# Side-chain changes in an antibody Fv against ribonuclease VapC

The surface that this antibody Fv covered on the bacterial ribonuclease VapC was mostly helical. A leucine-rich hydrophobic patch ran into a short loop carrying a proline and a threonine, with polar residues and arginines around it.

Target sequence: MILLDTNVLSELARAVPEPNVLAWAGTVTVADLCTTTITEAELRFGLALLPTGKRQAQLTQAVEMVLATVVQHRVLPFDRTAAQAYADLASARRRRGRPVDTADLQIQAIGLAHSVTAIATRNTSDFADCGIPIVNPWQAP

Starting Fv: VH: QVQLQESGPGLVKPSQTLSLTCSFSGFSLNKATVAVGWIRQPSGKGLEWLAHIARYFFDWYNPSLKSRLTISKDTSKNQVSLKITSVTAADTAVYFCARIDMELRAFDSWGQGTLVTVSS VL: DIQMTQSTSSLSASVGDRVTITCRASQSISDNLNWYQQKPGKAVKLLIYWASKLQSGVPSRFSGSGSGTDYTLTISSLQQEDFATYFCQQYYSAPLTFGQGTKLEIK

Modelled complex:
């Protein structure tokens, strides 16, 4: 399973995604794609912050579409195993003096807890050092 | 500690493209709750919202100007840019960039503004 | 589009006065209303958000009130530095729109 972070999933929700990201998405099997409850929460929170109107409604529908079709509701939870992995990742980052956003650490922890084979993200430096291979869909192989 | 500063050409000829840059410090666009927007004010007139851009796909434009506006960002440089095509004398204004706190739903920190004059 | 109307374009007052500035929206905006202060040569300053919440660093003599379509900014005891132009702005729906401004002048 390849875990899509919030940047990748939100790009795929756009009307016209970046060509490199579309090309990358065309090289992977949809059955292998997942995301996290952290990513879903970030997207739904962002939608709730928008002014009401046509734009908000269109983006809400786009988010529902990618959850249903791109990841086919494979939304991995922040469970008890992920909570332990998070404590390990966050404590290691603090000892090195390299803080990372809590949401990004939670996504990595879910990836570890659910044994994903890769994480797709634009933020490769923040996801490095978690032990999972990282792919940046914006960069050509 | 939050600071924004506009830079632009000062003078632009009619029919040309106006390019503006907002350089900011004390925050980044790597949070879902933050955006940067552009507002303008013609001399002796009110404020007009132009566009804003956020971390994800939440960028949008004032519909009255949408066909002429392009907003873009360079998150690594803490910069946001605005282009306005086919300018006329009506585009003469002071141009502001401002941080949007999307939880407060407000422009909570503004640049000083930069005057752009469209004249032949 | 939601039109924001400040019926008074200019207001004269003296230091120490209690001043109110009004703003009307063309439809209900559910307290999604902000107040800004503009002085020549200075950055625009956020005073009030969510109709009544005071922004950090803004003096307590500023307050906001109202609901639905009708909102007010109150300065309880006017100071010399408060002579400026004041704008209301709605964040309920796009396009985001501002009132035309109310200039507060020395009497």
């Amino acid at each position: 399973m390849i875990l899509l972070d919030t940047n990748v999933l939100s790009e795929l929700a756009r009307a016209v995604p970046e060509p490199n990201v579309l090309a990358w998405a065309g090289t992977v099997t949809v059955a292998d794609l997942c995301t996290t409850t952290i990513t879903e929460a970030e997207l739904r929170f962002g939608l709730a912050l928008l002014p009401t109107g046509k734009r908000q409604a269109q983006l809400t529908q786009a988010v529902e579409m990618v959850l249903a079709t791109v990841v086919q509701h494979r939304v991995l939870p922040f469970d008890r195993t992920a909570a332990q992995a998070y404590a390990d990742l966050a404590s290691a980052r603090r000892r090195r003096g390299r803080p990372v956003d809590t949401a990004d650490l939670q996504i990595q922890a879910i990836g570890l807890a659910h044994s994903v084979t890769a994480i797709a993200t634009r933020n490769t430096s923040d996801f490095a050092d978690c032990g999972i291979p990282i792919v940046n869909p914006w960069q050509a192989p | 500690q939050v600071q924004l500063q506009e830079s632009g050409p000062g003078l632009v000829k009619p029919s040309q493209t106006l390019s503006l840059t907002c350089s900011f410090s004390g925050f980044s666009l790597n949070k879902a709750t933050v955006a940067v927007g552009w507002i303008r004010q013609p001399s002796g007139k009110g404020l007009e919202w132009l566009a804003h851009i956020a971390r994800y796909f939440f960028d949008w434009y004032n519909p009255s100007l949408k066909s002429r506006l392009t907003i873009s960002k360079d998150t690594s440089k803490n910069q946001v840019s605005l282009k306005i095509t086919s300018v006329t004398a009506a585009d003469t204004a002071v141009y502001f960039c401002a941080r949007i706190d999307m939880e407060l739903r407000a422009f909570d920190s503004w640049g000083q503004g930069t005057l752009v004059t469209v004249s032949s | 589009d939601i039109q924001m109307t400040q019926s008074t374009s200019s207001l004269s007052a003296s230091v120490g006065d209690r001043v109110t500035i009004t703003c009307r929206a063309s439809q209900s905006i559910s307290d999604n209303l902000n107040w800004y202060q503009q002085k020549p040569g200075k950055a625009v300053k956020l005073l009030i958000y969510w109709a009544s919440k005071l922004q950090s660093g803004v003096p307590s003599r500023f307050s906001g009130s109202g609901s639905g379509t009708d909102y007010t900014l109150t300065i309880s005891s006017l100071q010399q530095e408060d002579f400026a132009t004041y704008f209301c702005q709605q964040y309920y729906s796009a396009p985001l729109t501002f009132g035309q401004g109310t200039k507060l002048e020395i009497k």

All structures were computed rather than measured, and each outcome reflects how a structure prediction model rated that variant's interface. Binder residues carry a VH or VL label and are numbered sequentially along each chain. Each variant was compared with the parent sequence, meaning the best design up to that point.

## VL Y91→I

VL Y91→I was predicted to be harmful. In the parent sequence, this CDR-L3 tyrosine rested against target P51, whereas the isoleucine variant could not be placed on the target with confidence. Aromatic rings stack well on proline, and a branched aliphatic side chain probably made a poor substitute for that flat face. The tyrosine stayed.

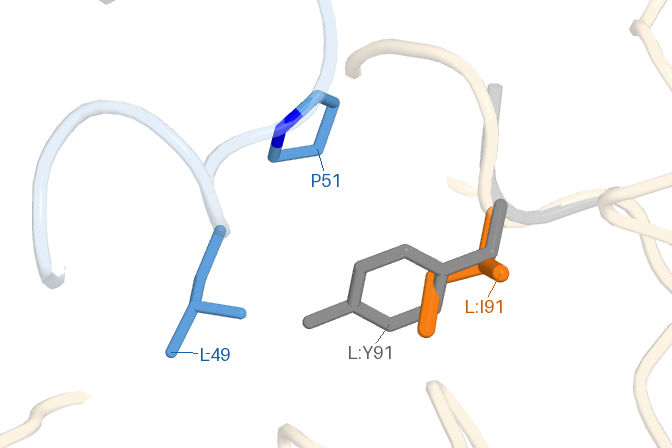
VL Y91→I laid onto the parent's pose near target L49 and P51, with the old side chain gray, the new one orange and target residues blue. In every panel, a dashed line is a polar contact in that particular model; the description keeps to bonds found in a majority of the models.

## VH F57→T

Threonine in place of VH F57 was predicted to diminish binding sharply. The CDR-H2 phenylalanine had lain against target S10, R14, L43, L59 and V63, and without it no reliable binding orientation emerged. A small polar residue presumably could not fill this largely hydrophobic site, and the change was dropped.

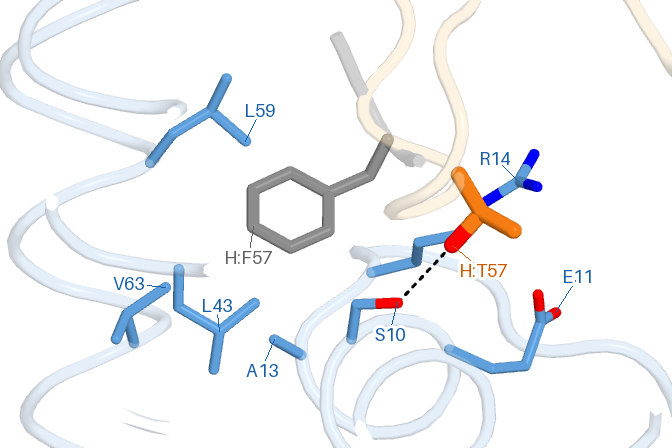
VH F57→T with target S10, R14, L43, L59 and V63 among the residues drawn.

## VH R105→Y

The change VH R105→Y, in CDR-H3, was predicted to be very damaging. Arginine had formed hydrogen bonds to the backbone of target A48, L49 and L50, where a helix ended. The variant's placement was uncertain, but tyrosine lacks the positive charge and multiple donors that suit exposed carbonyls at a helix end, which may explain the result. Arginine was retained.

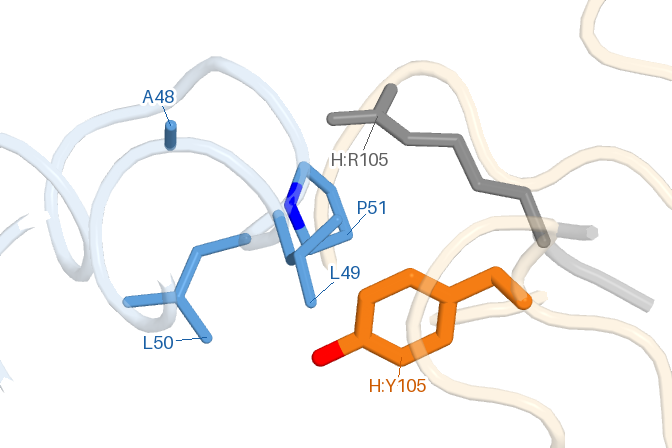
VH R105→Y beside target A48, L49, L50 and P51.

## VL Y91→W

Tryptophan at VL 91 was predicted to be strongly harmful and was not kept. The tyrosine's contact with target P51 gave way to a complex too uncertain to interpret. Aromatic character alone thus seemed insufficient, perhaps because the larger indole did not fit.

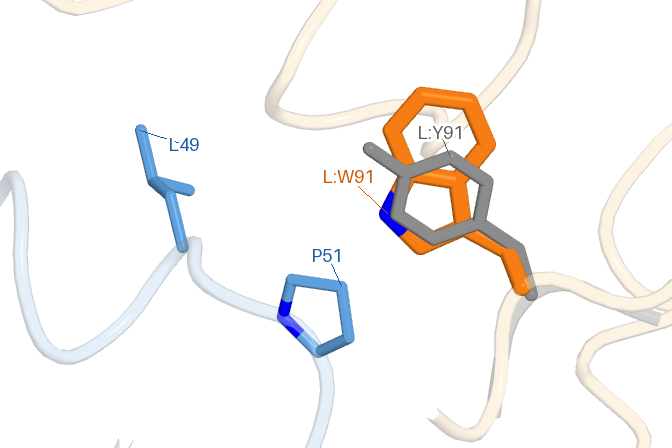
VL Y91→W near target L49 and P51.

## VH E103→F

VH E103→F was predicted to diminish binding greatly. The CDR-H3 glutamate had only grazed target F45 and L49, and the variant yielded no dependable arrangement. Such light contacts did not explain so large an effect. The parent sequence kept its glutamate.

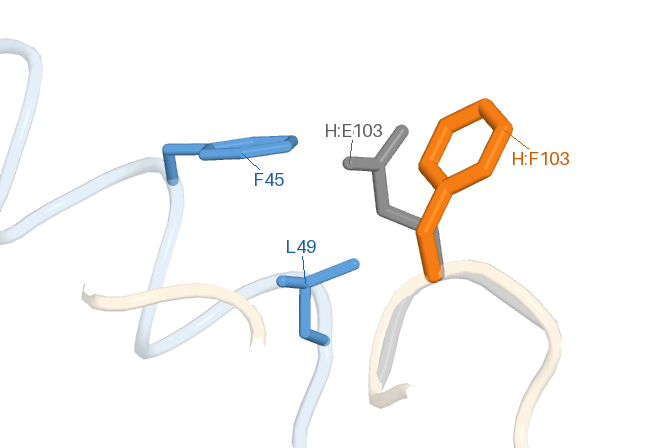
VH E103→F laid onto the parent's pose beside target F45 and L49.

## VL Y91→L

Leucine at VL 91 was predicted to be highly damaging. Where tyrosine had met target P51, no trustworthy contacts could be assigned to leucine. With isoleucine and tryptophan also faring poorly, the position appeared to prefer a flat ring of tyrosine's size, possibly with its hydroxyl. The parent sequence was unchanged.

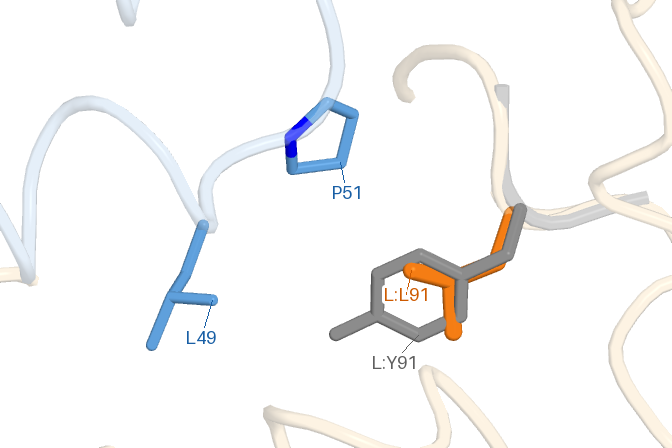
VL Y91→L superposed on the parent's pose, with target L49 and P51.

## VH Y56→P

Replacing VH Y56 with proline was predicted to diminish binding. This CDR-H2 tyrosine had covered target T6, N7 and S10, while the variant had no well-defined position on the target. Proline removes the broad ring and restricts the backbone, and either effect could have contributed. The change was set aside.

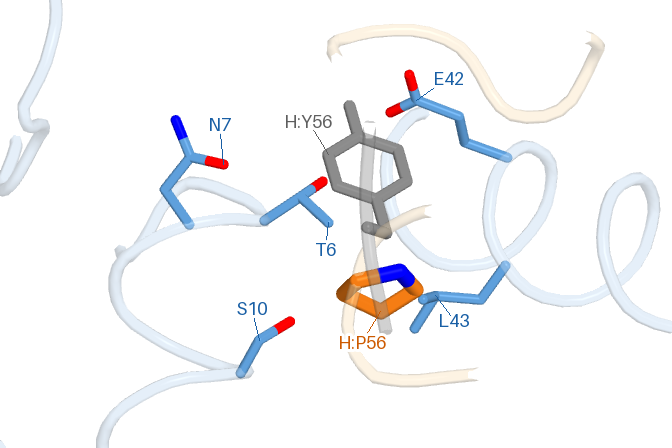
VH Y56→P with target T6, N7, S10, E42 and L43.

## VH M102→V

VH M102→V was predicted to be severely harmful, so methionine remained. It had reached from CDR-H3 to target L49, but the valine complex could not be modelled confidently. Valine is also hydrophobic, yet its short, β-branched side chain may have fallen short of the leucine or altered the loop's shape.

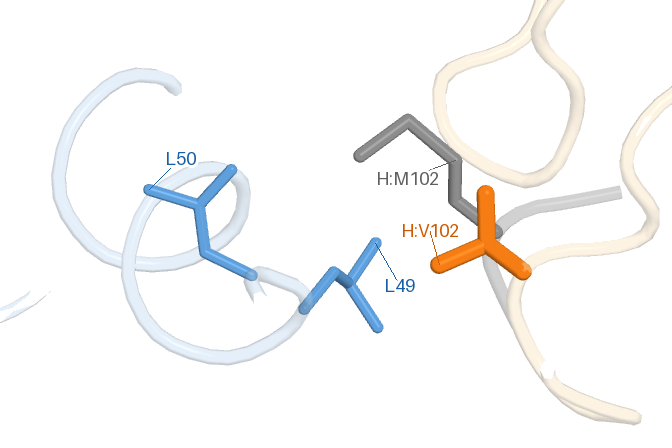
VH M102→V next to target L49 and L50.

## VH R55→D

The charge reversal VH R55→D was predicted to boost binding, and this variant became the parent sequence. The CDR-H2 arginine had only brushed target E42, and aspartate made no consistent contact. Elsewhere, VH F58 lost its packing against target L50, and VL Y92 lost a backbone hydrogen bond to target T52.

These contacts did not account for the gain. One possibility was that a negative charge suited a surface bordered by target R14, R55 and R122 better than a positive one.

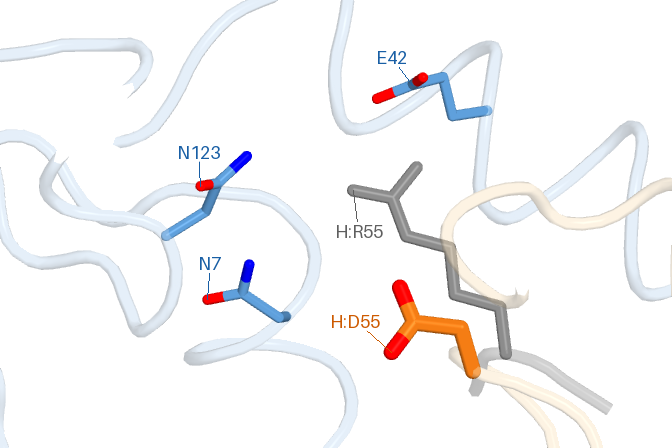
VH R55→D with target N7, E42 and N123.

## VH F58→G

Glycine at VH 58 was predicted to be advantageous and was carried forward. In the parent sequence, the phenylalanine lay against target A13, R14 and L59, having shifted from its starting place on target G46, L47, L50 and L59. Glycine made only a glancing contact with target R55, while VH Y56 gained packing against target S10. Removing the ring may have given CDR-H2 the room or flexibility to seat its other aromatic residues better.

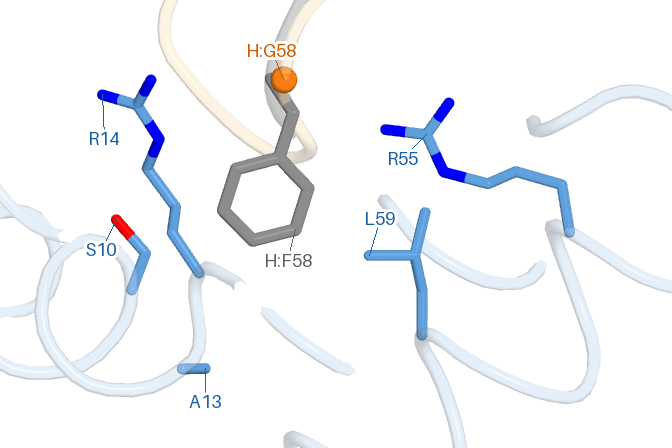
VH F58→G among target S10, A13, R14, R55 and L59.

## VH W60→N

VH W60→N was predicted to be damaging. The CDR-H2 tryptophan had spanned target L50, P51 and R55, of which asparagine reached only R55. VL L96 gained contact with target P51, but packing was lost between VH Y56 and target N7 and between VL Y92 and target T52. Framework residue VH K73 also ceased to sit near the like charge of target R122. That relief apparently did not make up for the missing hydrophobic coverage, and tryptophan was kept.

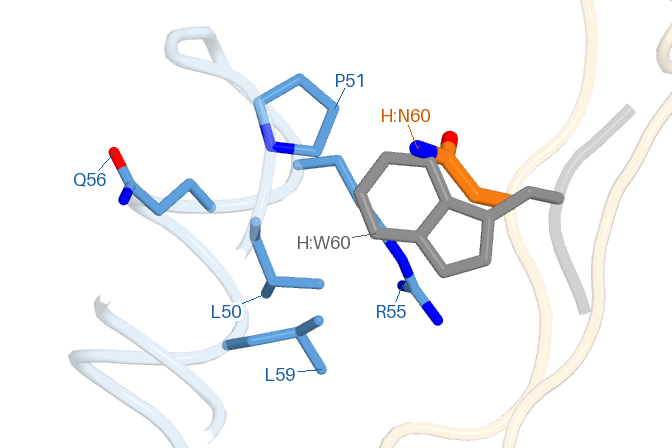
VH W60→N with target L50, P51, R55, Q56 and L59.

## VH A54→N

Asparagine in place of VH A54 was predicted to be helpful, and it entered the parent sequence. Alanine had made no lasting target contact from this CDR-H2 position, whereas asparagine lightly touched target R14. VL Y92 regained a backbone hydrogen bond to target T52, and VH E103 lost its packing against target L49. With so little direct contact, the benefit may have come from a small adjustment of the loop or of the whole Fv.

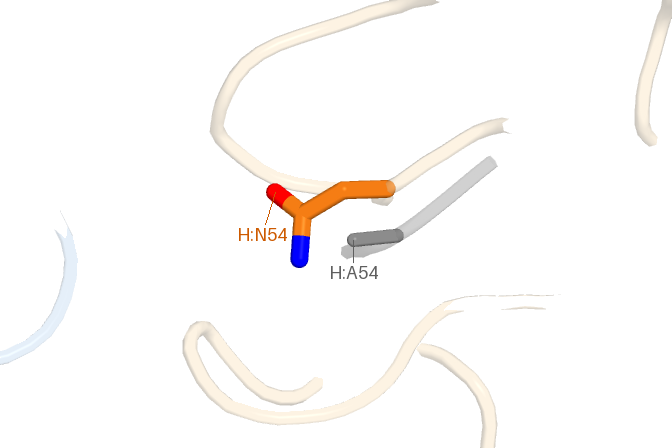
VH A54→N, with no target residue near enough to be drawn.

## VH D59→Y

VH D59→Y was predicted to be harmful and was not adopted. Both residues made a backbone hydrogen bond to target R55 from CDR-H2, and in the variant VH F57 gained contact with target L59. The contacts therefore left the result unexplained, although losing a negative charge near the target's arginines may have mattered.

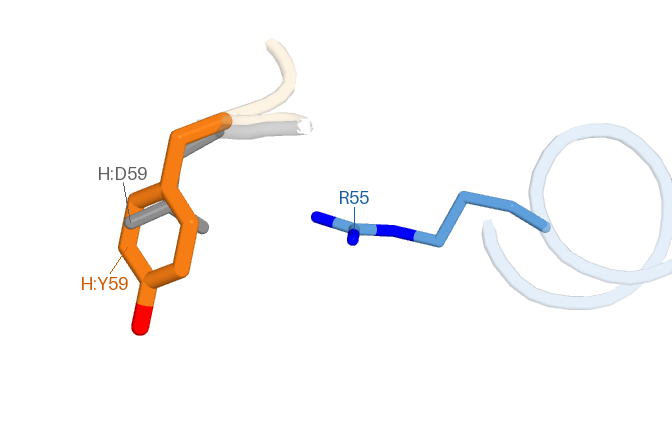
VH D59→Y beside target R55.

## VH M102→Q

Glutamine at VH 102 was predicted to be tolerated, leaving binding about the same. Methionine had lain against target L49 and L50, and glutamine kept the contact with L49. Set beside the valine result, which came from an earlier parent sequence, this suggested that length and flexibility mattered more here than hydrophobicity. With no clear gain, methionine stayed.

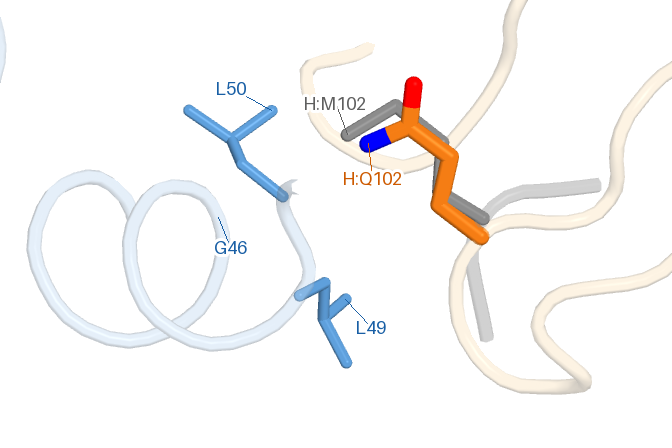
VH M102→Q with target G46, L49 and L50.

## VH A54→N/R55→D/F58→G

The best design overall carried VH A54→N/R55→D/F58→G. Together these changes were predicted to boost binding greatly over the starting Fv, and the modelled interface was moderately confident.

Final Fv: VH: QVQLQESGPGLVKPSQTLSLTCSFSGFSLNKATVAVGWIRQPSGKGLEWLAHINDYFGDWYNPSLKSRLTISKDTSKNQVSLKITSVTAADTAVYFCARIDMELRAFDSWGQGTLVTVSS VL: DIQMTQSTSSLSASVGDRVTITCRASQSISDNLNWYQQKPGKAVKLLIYWASKLQSGVPSRFSGSGSGTDYTLTISSLQQEDFATYFCQQYYSAPLTFGQGTKLEIK

In this model, VH D55 formed a salt bridge with target R122 and a backbone hydrogen bond to target R14. VH F57 lay against target L43, G46, L47 and L50, taking over much of the surface that VH F58 had covered at the start.

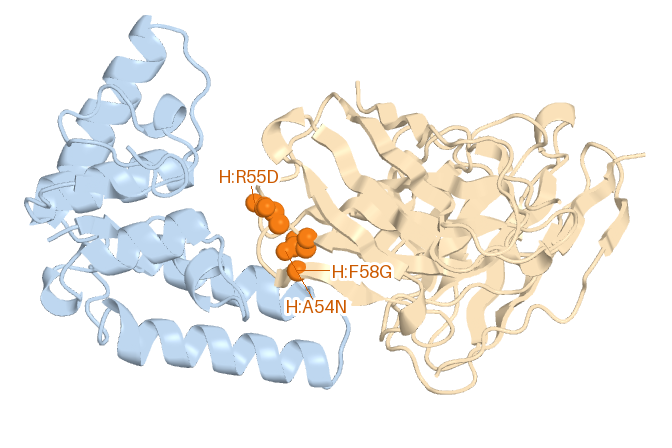
The whole final complex, with the target pale blue, the binder pale orange and side chains that differ from the start as orange spheres.

## What the predictions favored on VapC

The predictions favored aromatic side chains across the site: VH F57 on the hydrophobic helix, VH Y56 on target T6 and S10, and VH W60 on target L50, R55 and L59. Tyrosine at VL 91 suited target P51 better than any replacement tried. Target L49 appeared to call for a long, flexible residue at VH 102, either methionine or glutamine. Polar anchoring came from VH R105 at the backbone of target L49 and L50. VL Y92 on target T52 and VH T33 on target F45 and L49 also belonged to the interface, though neither was varied.

Within CDR-H2, the predictions preferred aspartate at VH 55 and VH 59 near the target's arginines, with asparagine at VH 54 and glycine at VH 58. They disfavored arginine at VH 55, a bulky ring at VH 58, valine at VH 102, and the smaller residues tried in place of the interface aromatics. Extra rings were no general remedy for this hydrophobic surface, since aromatic replacements of VH D59, E103 and R105 were all predicted to diminish binding.